Biochemist: The target is a DUF2384 domain-containing protein from Sphingomonadaceae, possibly just one domain of it: MNRPFAKRFNAPRLSPPEAARQGSATNAALKALGATEAVRFLNAHHDGLGGRPIDLAVASAEGLLAVETHLSSLPRE

The starting design is an 85-residue minibinder: DISDEEIIEEILEMLDELADQVRAAGGGSPEAAEILGYIEALKKSLSKALKALKKKKTKKSSKKIKYAYNSFIRLINIIEQILNN

Predicted structure:
């Protein structure tokens, strides 16, 4: 039997630096926004940042800094 | 900052809703079953962490909580791609 679809659950692994940046962006977003809004923020295209915040954080240290700076500028409860 | 207790409680509710969406979309497929299994494992990890937080009120976030948060966000991203594509 041939399985034409590989298990999608085994998405590409992040390198240690990429995983660390994802973790930093995720933690910052969750603490600033709560779970519902963090998911929306991280996974939706953000015109001011130039992409999905989670993708930007994974891609580079500059992307992570931009995401964290944006979150730090938001009003807090 | 929003507390880890509040974040985890919300994530657990979101995981229940997500499991319902995966069951509805997946129709018993092998991919849906694997995703549901991962959701259950994540729920168990977060429930254990929540219980520990309520019991001790520790100020220190554990590495387990941060790992679970990363896992949750990646899971949402994977499911969104599957359901939207």

Where do they meet?

Structural biologist: The binder's N-terminus and helix 1 lie against target Leu30 to Thr36. Helix 2 reaches target Phe9, and helix 3 crosses target Thr26, Leu30, Val39 and Leu42. Every structure and verdict on binding here is a prediction, not a measurement. Substitutions are always in the binder, the residues they touch are the target's, and each step is compared with the reference, the best design so far.

Biochemist: We begin with Glu10Lys + Asn70Ile + Ile73Val + Asn77Arg. Glu10 hydrogen-bonds to Ala35 and Thr36, Asn70 grazes the helix around Gly23, Ile73 touches Thr26, Val39 and Leu42, and Asn77 hydrogen-bonds to Arg52.

Structural biologist: This ranks better and becomes the reference. Ile70 settles against Gln22, Gly23 and Thr26, plausibly filling the space glycine leaves. Val73 keeps Leu42, and its backbone hydrogen-bonds to Asn43. Lys10 keeps only Ala35, and Arg77 lies along Asn43 and Arg52 despite the like charge. No substitution can take sole credit.

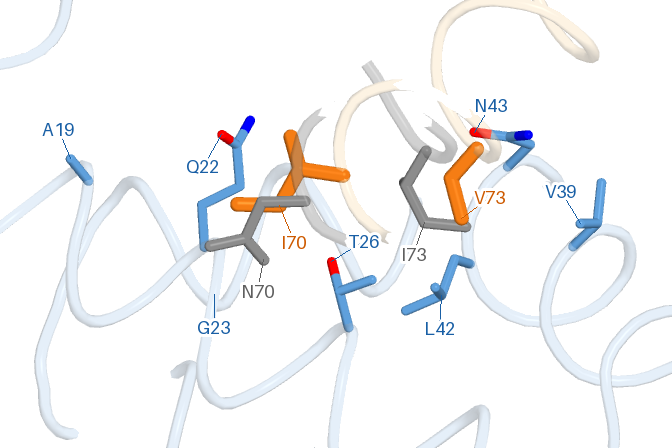
Ile73Val and Asn70Ile near target Gly23, Thr26 and Leu42, with old side chains gray, new ones orange and target residues blue. Dashes in these pictures mark polar contacts in a single prediction; the text goes by what most predictions agree on, which may be fewer bonds.

Biochemist: What about Ile7Val + Lys66Thr + Tyr69Phe? Ile7 touches Leu30 and Lys31, Lys66 meets Asn27, and Tyr69 rests on Leu30.

Structural biologist: It ranks far worse, with no reliable placement of the binder. Trimming the side chains around target Leu30 may be responsible.

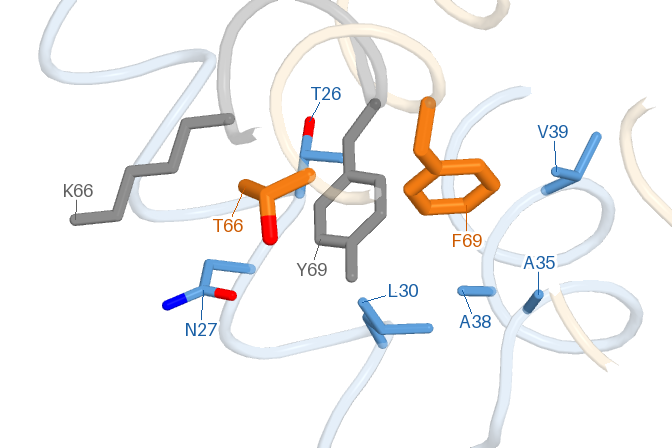
Tyr69Phe and Lys66Thr near target Asn27 and Leu30.

Biochemist: And Ile35Tyr + Ile70Gln + Leu75Tyr? Ile35 touches Phe5, Ile70 covers the Gly23 patch, and Leu75 meets Phe5 and Phe9.

Structural biologist: That ranks worse. The binder shifts: Tyr35 reaches both phenylalanines and the Lys7 backbone, but Tyr75 loses steady contact and Gln70 retains only Gly23. The added rings may crowd this spot.

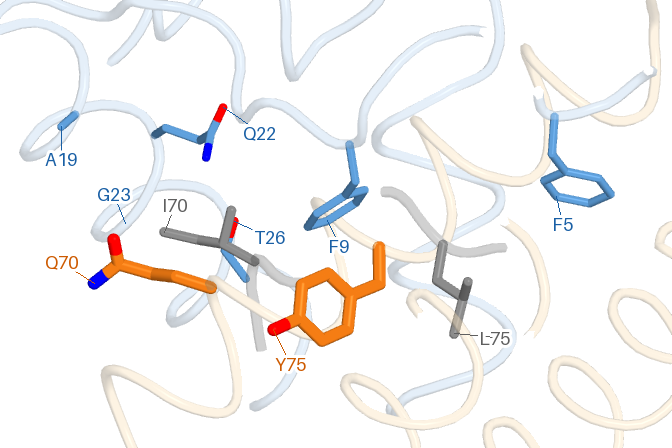
Ile70Gln and Leu75Tyr near target Phe5, Phe9 and Gly23.

Biochemist: Next is Ile2Val + Tyr38Asp + Ser71Ala. Ile2 touches Lys31 and Leu33, Tyr38 lies against Phe5 and Phe9, and Ser71 brushes Phe9.

Structural biologist: The variant ranks worse. Val2 keeps the backbone hydrogen bond to Lys31 but loses Leu33, and neither Asp38 nor Ala71 holds a contact. A short, charged aspartate probably cannot replace a ring against phenylalanines.

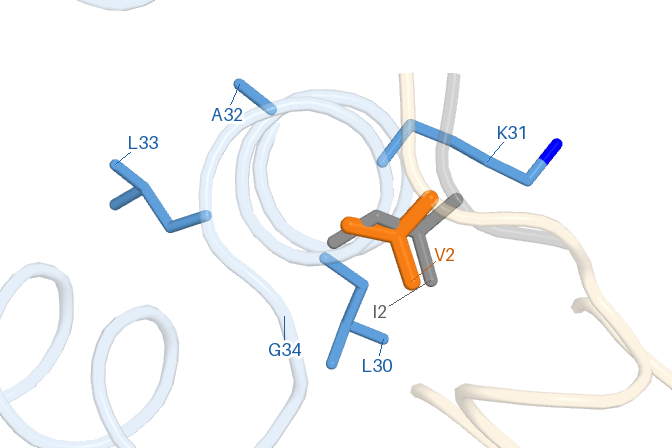
Ile2Val near target Lys31 and Leu33.

Biochemist: Take Ile2Val + Glu31Pro + Ser71Arg + Phe72Leu. Ile2 holds Lys31 and Leu33, Glu31 skims Pro4 and Phe5, Ser71 skims Phe9, and Phe72 sits on Val39.

Structural biologist: Far worse, and the docking becomes uncertain. Val2 still docked in the previous step, so suspicion falls on proline disturbing helix 2, a bulky Arg71 or the lost ring at 72.

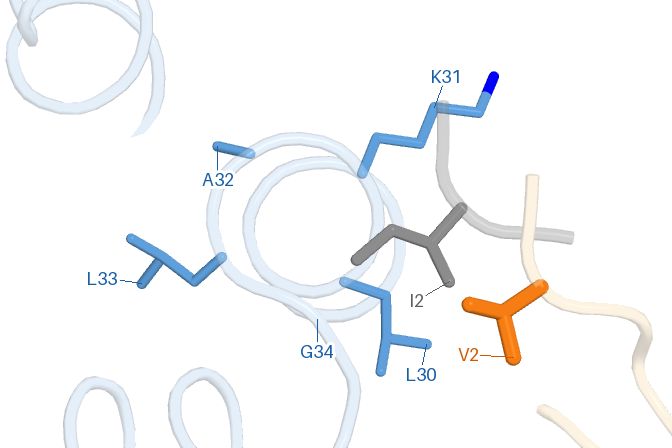
Ile2Val beside target Leu30 to Gly34.

Biochemist: How does Met14Gln + Tyr69Ile + Ile70Met fare? Met14 touches Ala35 and Thr36, Tyr69 meets Leu30, and Ile70 spans Gln22, Gly23 and Thr26.

Structural biologist: It ranks far worse, without a trustworthy complex. Perhaps the Leu30 and Gly23 patches need particular shapes as well as hydrophobicity.

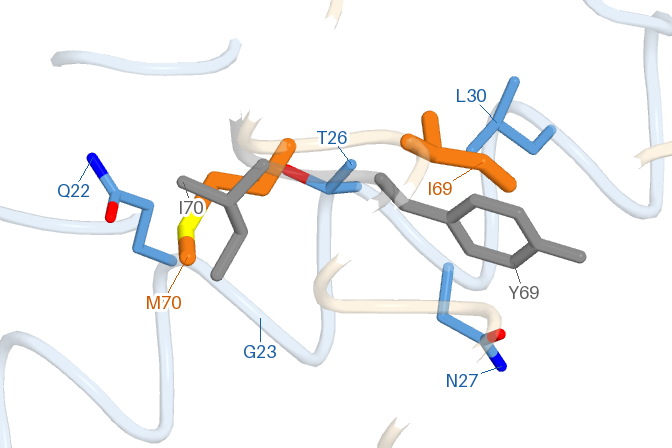
Ile70Met and Tyr69Ile, overlaid on the reference pose, near target Gly23 and Leu30.

Biochemist: Now Met14Ile + Lys66Thr + Ile76Thr. Met14 lies on Ala35 and Thr36, Lys66 on Asn27, and Ile76 on Val39.

Structural biologist: The combination ranks better and is the new reference. Ile14 keeps Ala35, Thr76 keeps Val39, and Thr66 touches Gly23 while hydrogen-bonding to Asn27. A short polar side chain may suit that spot, which suggests the earlier setback with Lys66Thr came from its companions.

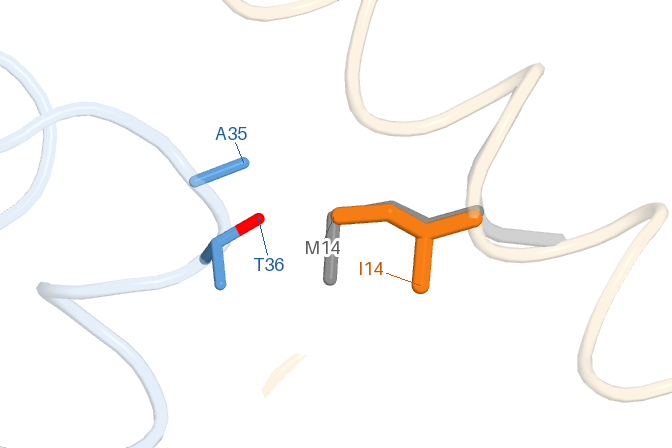
Met14Ile near target Ala35 and Thr36.

Biochemist: Then Glu34Pro + Ile35Val + Thr76Ile + Arg77Leu? Glu34 and Ile35 touch Phe5, Thr76 touches Val39, and Arg77 runs along Asn43 and Arg52.

Structural biologist: This one ranks worse. The first three keep their partners, but Leu77 hardly reaches either of its own, and binder Ile14 and Leu75 lose Ala35 and Phe5, respectively. Arginine's reach may outweigh its charge repulsion, though proline could also strain helix 2.

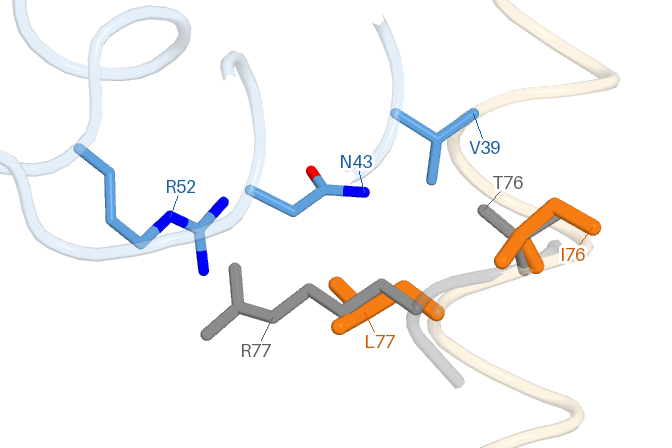
Arg77Leu and Thr76Ile near target Val39, Asn43 and Arg52.

Biochemist: Consider Asp1Ala + Ile35Met + Tyr69His + Arg74Tyr. Asp1 touches Lys31, Ile35 Phe5, and Tyr69 Leu30. Arg74 lies against Phe9 and hydrogen-bonds to its backbone.

Structural biologist: The ranking is far worse, and no convincing arrangement emerges. Tyrosine may not reproduce arginine's backbone bond, and histidine offers Leu30 a smaller, more polar ring.

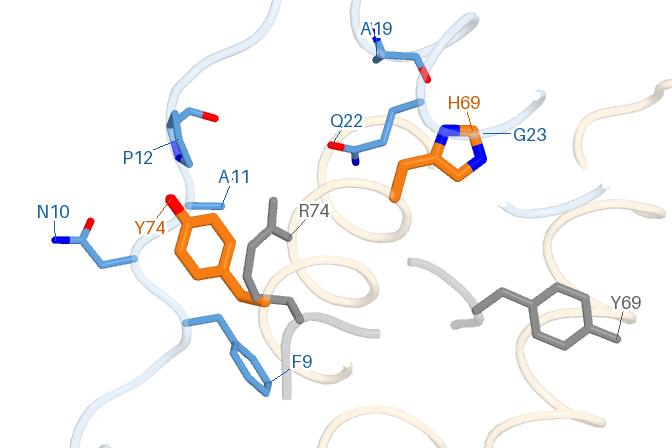
Arg74Tyr and Tyr69His near target Phe9 and Gln22.

Biochemist: What of Ile2Leu + Ile11Glu + Tyr69Val? Ile2 hydrogen-bonds through its backbone to Lys31, Ile11 grazes Ala35, and Tyr69 covers Leu30.

Structural biologist: Again far worse, with the binder's position unresolved. Valine may be too short for Leu30, and Glu11 could put charge into the binder's core.

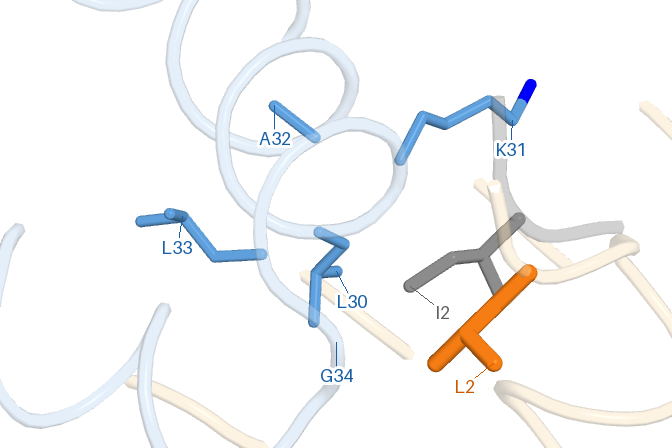
Ile2Leu, overlaid on the reference pose, near target Lys31 and Leu33.

Biochemist: And Ile14Tyr + Glu34Asp + Ser61Gly? Ile14 touches Ala35, Glu34 touches Phe5, and Ser61 sits in a loop without a regular partner.

Structural biologist: That ranks far worse and gives no dependable binding mode. Tyrosine may be too bulky against Ala35, while aspartate and glycine could loosen the fold.

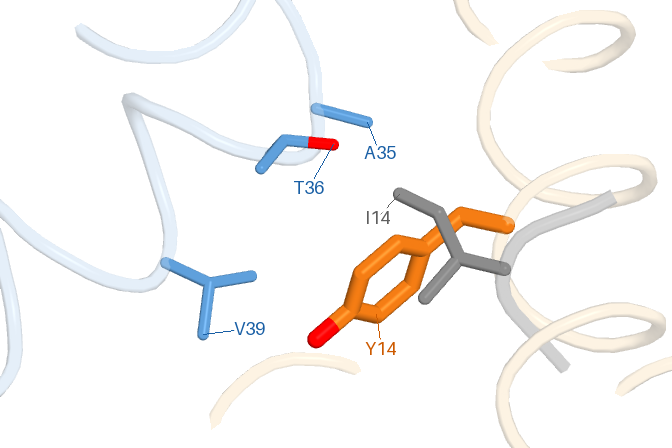
Ile14Tyr near target Ala35, Thr36 and Val39.

Biochemist: Next comes Tyr38Leu + Ile70Met + Ser71Asp + Arg74Pro. Tyr38 meets Phe5 and Phe9, Ile70 covers the Gly23 patch, Ser71 brushes Phe9, and Arg74 bonds to its backbone.

Structural biologist: It comes out far worse, with no credible docking. Proline removes that side-chain hydrogen bond and probably distorts helix 3, which carries much of the interface.

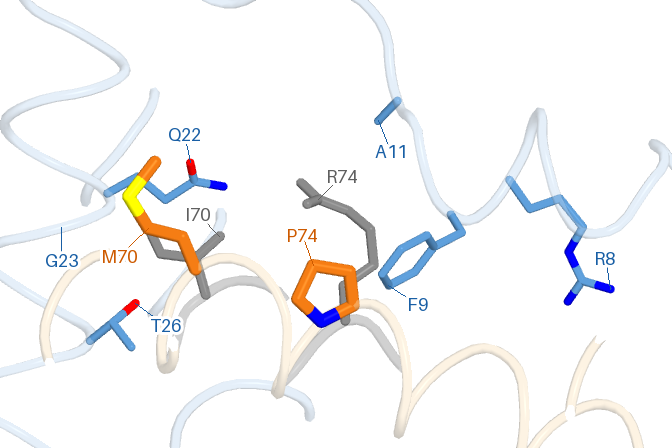
Ile70Met and Arg74Pro, overlaid on the reference pose, near target Phe9 and Gly23.

Biochemist: How about Asp1Tyr + Tyr38Phe + Thr66Asn + Arg77Thr? Asp1 touches Lys31, Tyr38 both phenylalanines, Thr66 Gly23 and Asn27, and Arg77 Asn43 and Arg52.

Structural biologist: The design ranks far worse. Tyr1 keeps Lys31, Asn66 still hydrogen-bonds to Asn27, and Thr77 bonds to Asn43. But Phe38 loses Phe5, Asn66 loses Gly23, Thr77 loses Arg52, and binder Val73 loses its backbone bond. Small losses apparently add up.

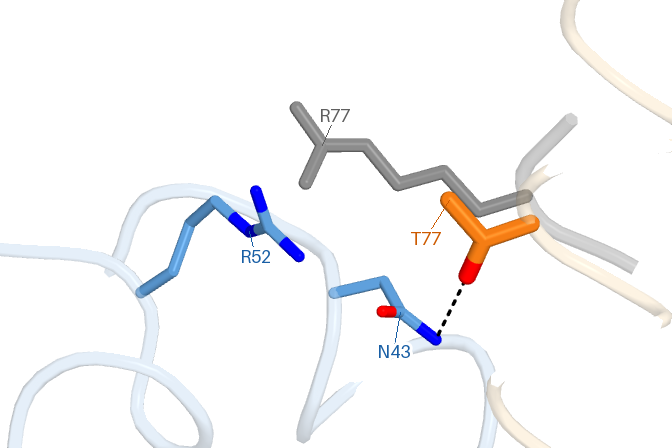
Arg77Thr near target Asn43 and Arg52.

Biochemist: Take Ile11Val + Thr66Tyr + Ser71Lys + Leu75Met. Ile11 skims Ala35, Thr66 touches Gly23 and bonds to Asn27, Ser71 skims Phe9, and Leu75 meets Phe5 and Phe9.

Structural biologist: Worse than the reference. Val11 and Met75 keep their partners, and Lys71 now leans on Phe9. Tyr66 keeps Gly23 but forfeits the Asn27 hydrogen bond, a plausible cost.

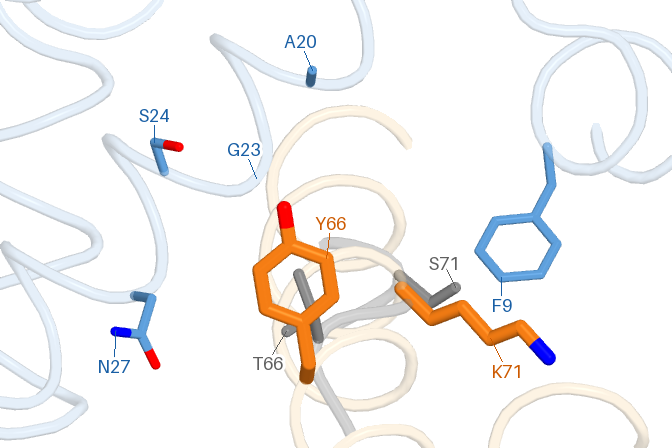
Thr66Tyr and Ser71Lys near target Phe9, Gly23 and Asn27.

Biochemist: Now Tyr38Met + Tyr69Leu + Arg77Leu + Ile82Phe. Tyr38 touches Phe5 and Phe9, Tyr69 Leu30, and Arg77 Asn43 and Arg52, while Ile82 grazes Phe5 and Arg8.

Structural biologist: These rank far worse together. Leu69 still meets Leu30, but Met38 keeps only Phe9, Leu77 only Asn43, and Phe82 nothing steady. The hydrogen bonds from binder Thr66 and Val73 disappear too, suggesting helix 3 is less well seated.

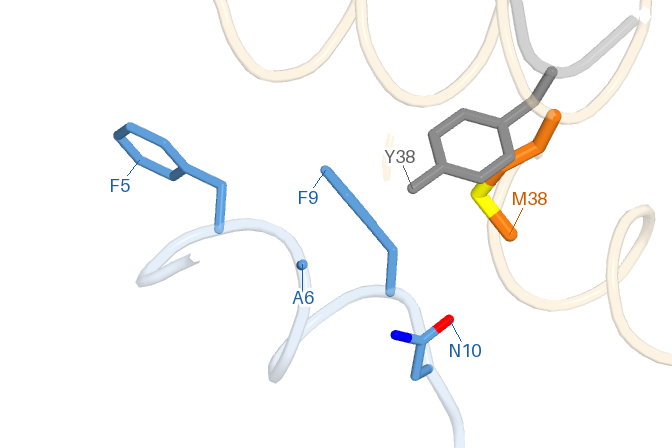
Tyr38Met near target Phe5 and Phe9.

Biochemist: And Ile7Tyr + Thr66Met + Val73Gln + Arg77Glu? Ile7 touches Leu30 and Lys31, Thr66 bonds to Asn27, Val73 meets Leu42 and Asn43, and Arg77 lies near Arg52.

Structural biologist: Far worse, and the complex is poorly defined. Glutamate might be expected to suit Arg52, but any benefit could be masked by a bulky Tyr7 or a polar Gln73 facing Leu42.

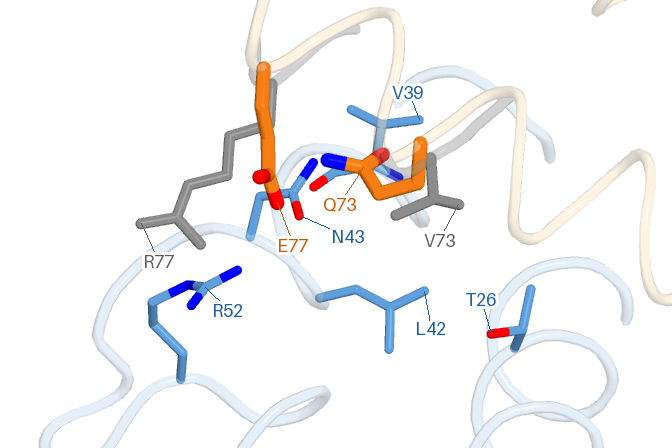
Val73Gln and Arg77Glu, overlaid on the reference pose, near target Leu42 and Arg52.

Biochemist: What happens with Lys10Tyr + Thr66Asn + Arg74Tyr? Lys10 touches Ala35, Thr66 Gly23 and Asn27, and Arg74 Phe9.

Structural biologist: It ranks far worse, lacking a reliable placement. Asn66 docked in an earlier variant, so the tyrosines are likelier causes, perhaps through crowding or loss of the Phe9 backbone bond.

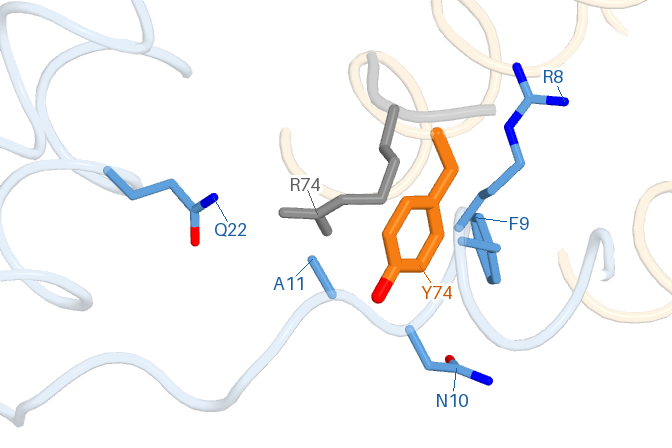
Arg74Tyr, overlaid on the reference pose, near target Arg8 and Phe9.

Biochemist: Then Ile2Phe + Ile7Met + Glu34Gln + Ile78Thr? Ile2 holds Lys31, Ile7 Leu30 and Lys31, Glu34 Phe5, and Ile78 Phe5, Arg8 and Phe9.

Structural biologist: The result ranks far worse, with the binding mode in doubt. Thr78 offers the phenylalanines less hydrophobic surface, and the fit around Lys31 may also suffer.

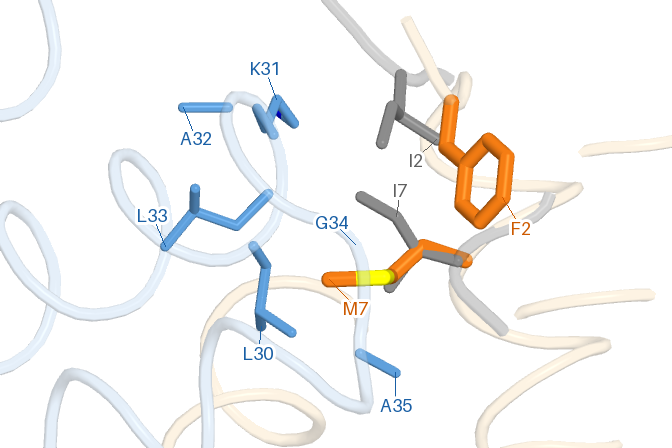
Ile2Phe and Ile7Met, overlaid on the reference pose, near target Leu30 and Lys31.

Biochemist: How does Ile14Leu + Glu34Leu + Ser71Ile do? Ile14 touches Ala35, Glu34 touches Phe5, and Ser71 brushes Phe9.

Structural biologist: It ranks far worse. Leu14 and Ile71 keep similar contacts, but Leu34 loses Phe5, and binder Arg74, Leu75 and Ile78 slip off Phe9, Phe5 and Arg8, respectively. Added hydrophobicity seems not to secure that patch.

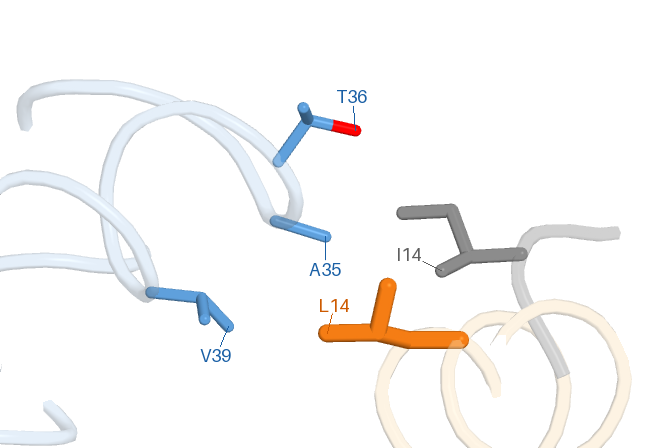
Ile14Leu near target Ala35, Thr36 and Val39.

Biochemist: Which design is best overall?

Structural biologist: The one carrying Glu10Lys + Met14Ile + Lys66Thr + Asn70Ile + Ile73Val + Ile76Thr + Asn77Arg. It ranks far better than the start and has a confidently predicted interface: DISDEEIIEKILEILDELADQVRAAGGGSPEAAEILGYIEALKKSLSKALKALKKKKTKKSSKKITYAYISFVRLTRIIEQILNN

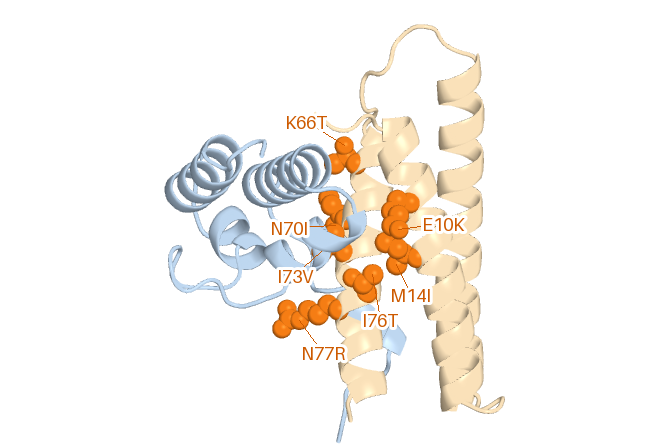
The final complex, with the target pale blue, the binder pale orange and side chains that differ from the start as orange spheres.

Biochemist: So what does this target want?

Structural biologist: Substitutions always came in groups, so each preference is an inference. Along binder helix 3, the predictions favor a small hydrogen-bonding Thr66 by target Asn27, Tyr69 on Leu30, a branched hydrophobic Ile70 over Gly23, Phe72 and Thr76 at Val39, and a compact Val73 on Leu42. Long arginines at 74 and 77 reach the target's Phe9 backbone and Asn43.

Target Phe5 and Phe9 are best covered by the binder's aromatic Tyr38 and aliphatic Ile35, Leu75 and Ile78, with Glu34 alongside. Binder Ile2 and Ile7 hold the Leu30 and Lys31 region, Asp4 forms a salt bridge with Lys31, and Ile14 fits against Ala35.

The predictions disfavor replacing binder Tyr38, Tyr69, Arg74 or Arg77, putting proline in the helices, and adding bulky rings where smaller side chains already fit.